Student: Which surface of this cystatin-B-like protein from Anura does the nanobody cover?

Target: MAMVGGLGKSKPADEALQTLCDQVRPEVEAREGRTFSTFTAVECKTQVVSGTNYFIKVQVSDDEFIHVRVHKALPHEQGKLTLSACQGGKTKQDEILHF

Starting nanobody: QVQLQESGGGLVQAGGSLRLSCAASGNIFRINTMGWYRQAPGKERELVAGITSGGTTFYADSVKGRFTISRDNAKNTVYLQMNSLKPEDTAVYYCAVDAPLYENSVVGDDYWGQGTQVTVSS

A model of the two together, with the target as the first chain:
Amino acid sequence: MAMVGGLGKSKPADEALQTLCDQVRPEVEAREGRTFSTFTAVECKTQVVSGTNYFIKVQVSDDEFIHVRVHKALPHEQGKLTLSACQGGKTKQDEILHF
Amino acid sequence: QVQLQESGGGLVQAGGSLRLSCAASGNIFRINTMGWYRQAPGKERELVAGITSGGTTFYADSVKGRFTISRDNAKNTVYLQMNSLKPEDTAVYYCAVDAPLYENSVVGDDYWGQGTQVTVSS
């Protein structure tokens, strides 16, 4: 169980975050029951635990966003990514909150 | 980039103690997690102990009560005090850290040391 701390401040997505999102995209699509035409990370908050939780706002269409939580494991597991949760039905203005 | 230098390994009799050190240097903005990992011959590398930037520690069950991890943020150094050593603790011990490549990077990268041998004789 990760230590409870506040989420970090929101940061704009970068190329590395997009690469991380692309790795979990198939699982996100499976959980949401649909295939997205676009899957663009736009911003992220982080929480340092045993590993790191990434709370990511992802744009999936012009007006549709989702929030995705991905856990990156410690180095001995080669930073294995685990999709922890998804929240659909978000807008551009919806703040990333803990979930 | 971040470079890691381990020290403190060696030969020790069962029941003895060793203290490992790992100093991080280079272009360091922050270090999210520092830790010690080990690999015995024919086995996969496993977590021994880790410590977060906030000071939270975590340990493998096999070392709880015998090993203590600590960090010196001013020196970017992590220590592993290993007490009551057993032959089963024989392994190459690696330091690893999770740290961003750039100051504003969202995702951290993993950096590994080259390892230090610990051998515990019966």

Tutor: It spans a helix-and-strand patch around target L17 and Y54, the V48–G51 turn, and the K72–H76 stretch. Numbering is sequential along each chain, not an antibody scheme. The structures are models, so every effect on binding is predicted rather than measured.

Student: With that nanobody as the template, what do the substitutions T52F and S105H do in the first trial?

Tutor: Predicted binding is reduced. Binder T52 in CDR2 rests against target V48, while S105 in CDR3 grazes target K11 and D14. Larger rings may crowd these sites, but the variant has no reliable pose to check.

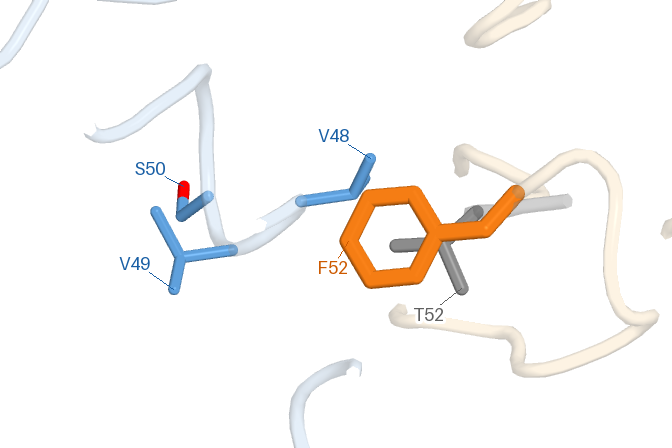
T52F near target V48, V49 and S50, with the old side chain gray, the new one orange and target residues blue. Only one of the repeated predictions is pictured each time, with dashes for its possible hydrogen bonds; a bond that most other predictions lack is treated as absent in the text.

Student: What about F58Y with G108Y?

Tutor: They are expected to hurt. Binder F58 in CDR2 lies against target S50 and L74, and the G108 backbone in CDR3 hydrogen-bonds to target Y54 and K72. That close approach may leave no room for tyrosine, though the new pose is uncertain.

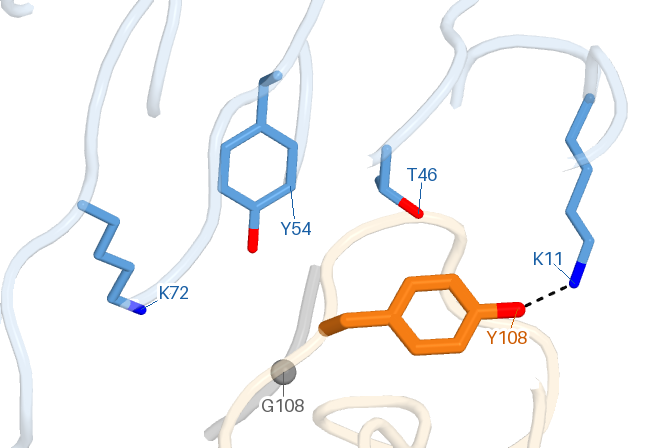
G108Y near target T46, Y54 and K72.

Student: And T52N with V107Y?

Tutor: Predicted affinity is lower, without a dependable pose. Binder V107 in CDR3 nestles against target A16, L17 and Y54. Tyrosine could be too large there, or asparagine too polar beside target V48.

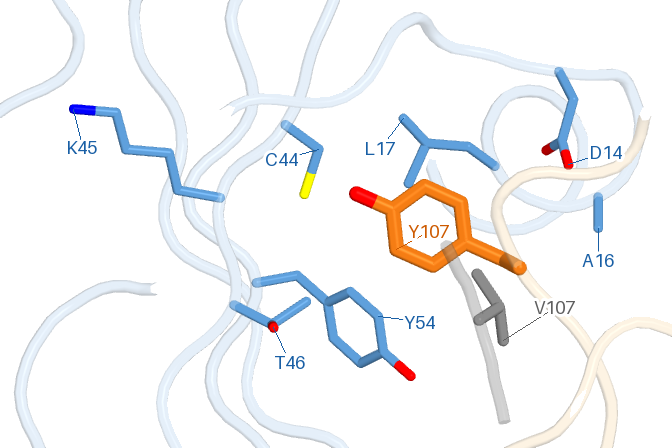
V107Y near target A16, L17 and Y54.

Student: How do N104S and S105I fare?

Tutor: Predicted binding is sharply reduced. These CDR3 positions have little target contact in the template, and the variant's placement is unclear, so contacts don't explain it.

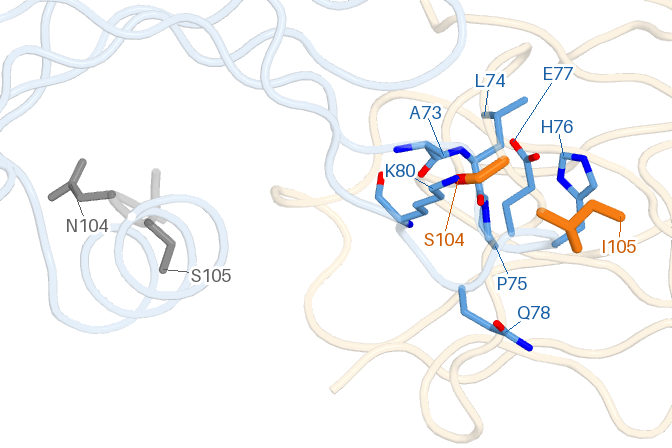
N104S and S105I, overlaid on the template's pose, near target L74, P75 and H76.

Student: What happens with T56R, V106I and D110Y?

Tutor: Predicted affinity is much higher, and this becomes the template. In CDR2, position 56 goes from no steady contact to hydrogen-bonding the target backbone at V4 and V48. In CDR3, I106 keeps valine's contacts with target K11, D14, L17, C44 and Y54, and adds A13.

Y110, also in CDR3, trades aspartate's salt bridge to target K72 for packing across K72–P75 and G79, plus a hydrogen bond to the A73 backbone. Binder D98 loses its bond to target T52. Broader packing plausibly outweighs the losses, but no substitution can be credited alone.

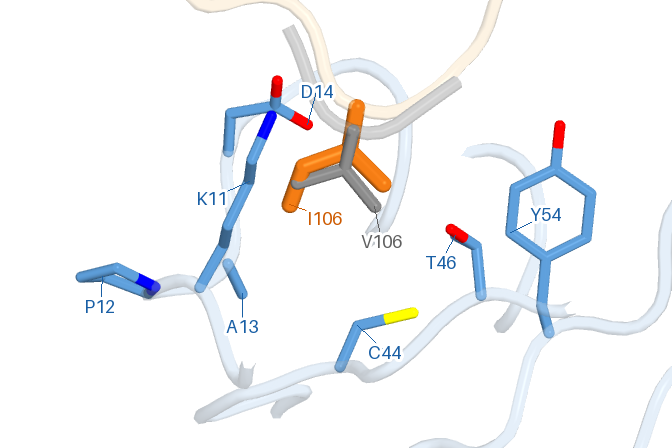
V106I near target A13, C44 and Y54.

Student: What does the T33W and T52F trial give?

Tutor: The pair is predicted to impair binding severely. Binder T33 in CDR1 skims target V48, which T52 also touches. Bulky rings may overfill that space, although no convincing pose emerges.

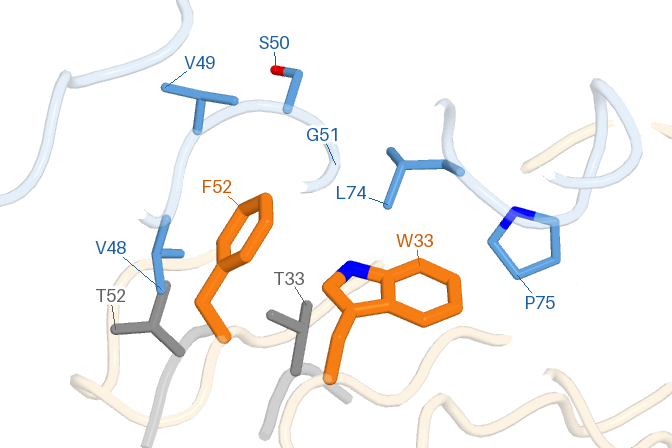
T33W and T52F near target V48, G51 and L74.

Student: And A96P with Y110M?

Tutor: Predicted binding is greatly reduced, with the pose unresolved. Both original residues lean on target P75. Proline could distort the base of CDR3, and methionine lacks tyrosine's flat face.

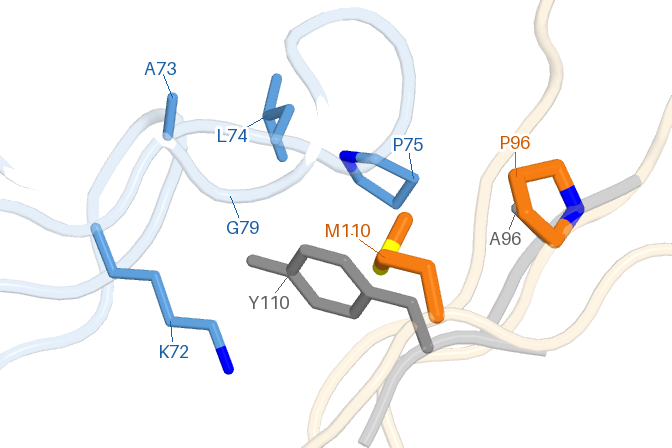
A96P and Y110M, overlaid on the template's pose, near target K72, L74 and P75.

Student: What of F58Y with S105D?

Tutor: These are expected to hurt badly. The template's F58 meets target S50 and L74, and its S105 brushes target D14, which might repel an aspartate. Without a trustworthy pose, that remains a guess.

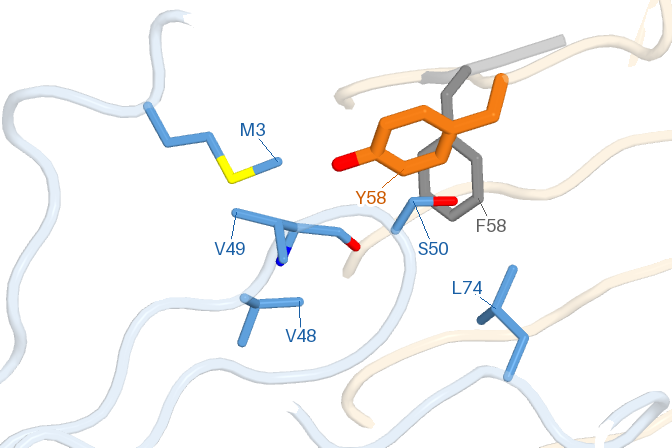
F58Y near target V49, S50 and L74.

Student: What follows from T33I and P100V?

Tutor: Predicted binding is improved, and both enter the template. Where threonine only skimmed target V48, I33 packs against V48, G51 and L74, a nonpolar patch that should suit it. Position 100 in CDR3 has no steady contact either way, and binder R56 loses its bond to target V48. I33 is the likelier contributor, though valine could affect the loop.

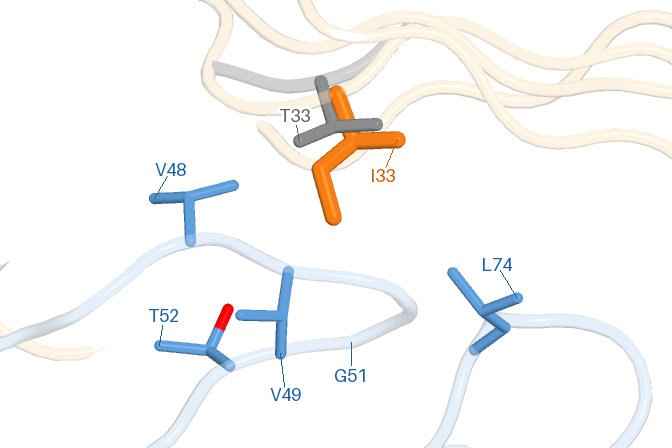
T33I near target V48, G51 and L74.

Student: How about A96I, I106L and V107T?

Tutor: Predicted affinity is far lower. I96 still touches target P75, but L106 loses packing on target D14 and Y54, and T107 loses target L17. Binder I33 and L47 also leave target L74, and Y110 leaves K72. New hydrogen bonds from binder Y37 to target H76 apparently cannot offset the thinner packing.

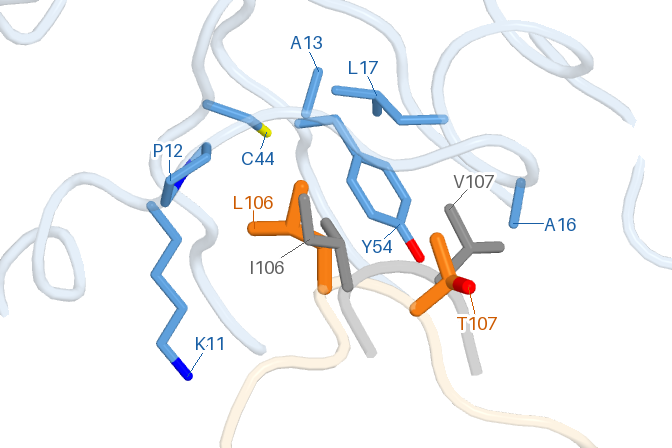
I106L and V107T near target A16, L17 and Y54.

Student: And I33V with Y110F?

Tutor: Predicted binding is essentially unchanged, so the template stays. The shorter V33 only grazes the patch isoleucine covered. F110 loses the bond to target A73 but keeps K72, L74, P75 and G79 and adds Q78. The hydroxyl may be dispensable, though opposing effects could cancel.

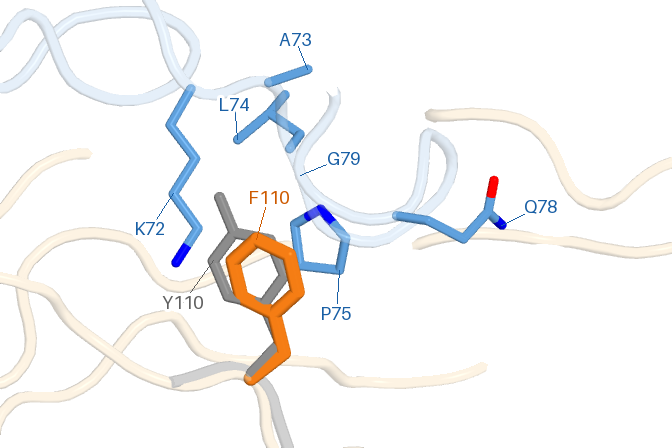
Y110F near target K72, A73 and P75.

Student: What do V107A and Y110W do?

Tutor: They are predicted to impair binding. A107 retains target Y54 but loses A16 and L17, while W110 holds just target L74 and P75. Binder I33 and L47 slip off L74. Alanine seems too small, and tryptophan awkwardly shaped.

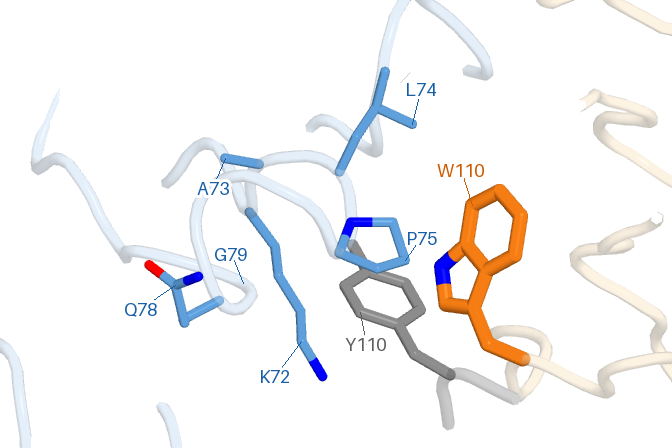
Y110W near target K72, L74 and P75.

Student: What about R56N and Y110K?

Tutor: Predicted affinity is much lower. Position 56 has no steady contact before or after, whereas K110 forfeits all of tyrosine's. The pose shifts, moving binder I33 from target V48 and G51 to P75. Losing the ring and placing a positive charge near target K72 could both contribute.

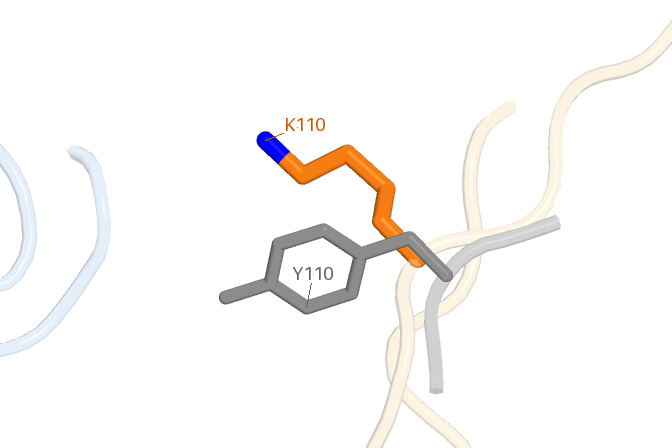
Y110K, with the template overlaid on the new pose and no target residue close enough to draw.

Student: And L101G with Y110F?

Tutor: The pair is expected to help, and becomes the template. F110 covers target K72, L74, P75 and G79 without tyrosine's bond to A73. Position 101 in CDR3 makes no steady contact as either residue. Glycine might let the loop settle differently, but these contacts don't explain the gain.

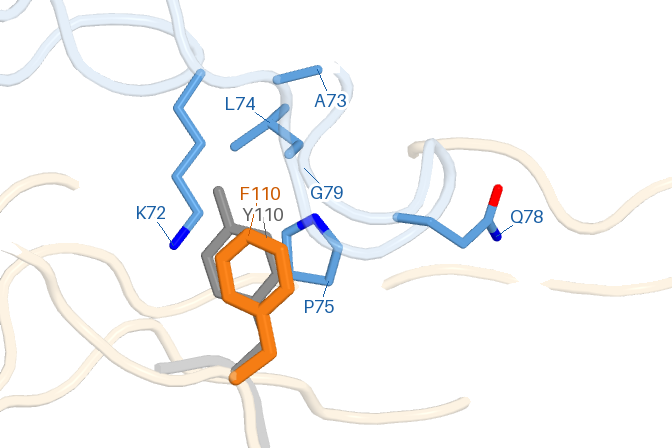
Y110F near target L74, P75 and G79.

Student: How do F58E and Y102D compare?

Tutor: Predicted binding is strongly reduced. E58 hydrogen-bonds to target S50 but gives up phenylalanine's packing on S50 and L74, probably a poor exchange. Position 102 in CDR3 stays off the target, though it could matter indirectly.

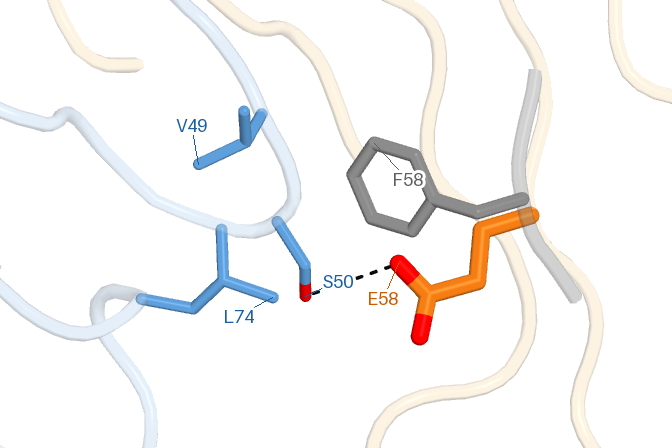
F58E near target V49, S50 and L74.

Student: What about A96V, I106F and F110W?

Tutor: Together they are expected to hurt considerably. V96 loses target P75, F106 swaps target Y54 for P12 and T46, and W110 drops target K72 and G79. Binder I33 and L47 again leave target L74, suggesting that extra bulk unseats neighboring contacts.

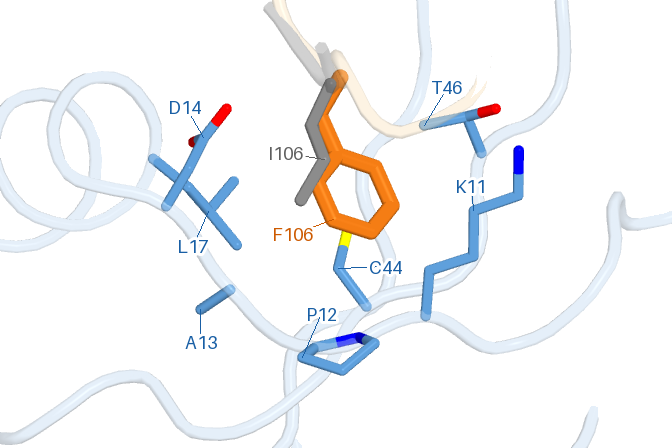
I106F near target P12, L17 and T46.

Student: And F58L with S105V?

Tutor: Predicted affinity is far lower. L58 loses target L74 and scarcely reaches S50. The backbone bond at 105 moves from target K11 to D14, binder E103 loses its own to K11, and binder L47 and A96 lose target L74 and P75. Both a missing ring and a rearranged loop may be responsible.

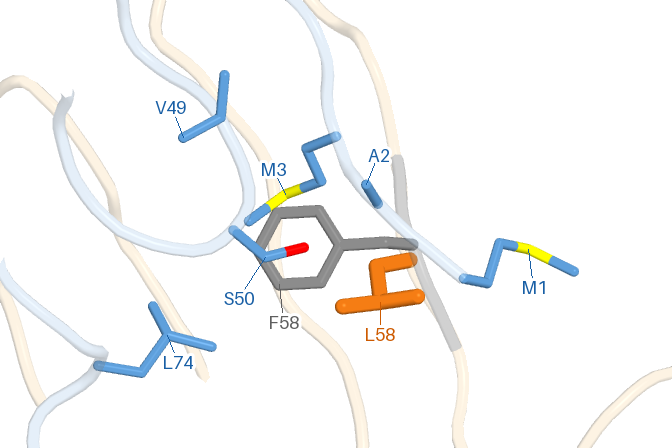
F58L near target V49, S50 and L74.

Student: Which design is best overall?

Tutor: The template carrying T33I, T56R, P100V, L101G, V106I and D110F. Its predicted binding is greatly improved over the start, with a confidently modeled interface.

Final nanobody: QVQLQESGGGLVQAGGSLRLSCAASGNIFRINIMGWYRQAPGKERELVAGITSGGRTFYADSVKGRFTISRDNAKNTVYLQMNSLKPEDTAVYYCAVDAVGYENSIVGDFYWGQGTQVTVSS

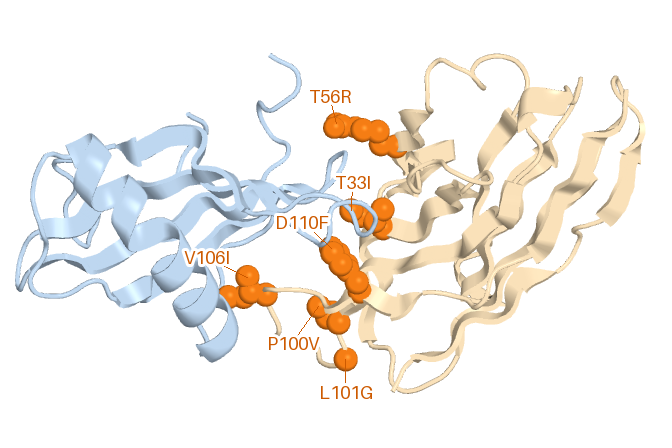
The final complex, with the target pale blue, the binder pale orange and side chains that differ from the start as orange spheres.

Student: So what does this target want from a binder?

Tutor: The predictions favor closely fitted nonpolar side chains. Binder I106 and V107 cover the patch around target L17 and Y54, while the backbones of binder E103, S105 and G108 bond to target K11 and K72. At binder 110, phenylalanine or tyrosine suits target L74 and P75. Binder I33, T52 and F58 cover the surface from target V48 to L74. Small A96 and framework Y37, L47 and W112 surround target L74–H76.

The predictions disfavor large rings at binder 33, 52 and 106–108, smaller or polar residues at 107, tryptophan, methionine or lysine at 110, and replacing F58, A96 or S105. Every substitution came with others, so these preferences remain inferences.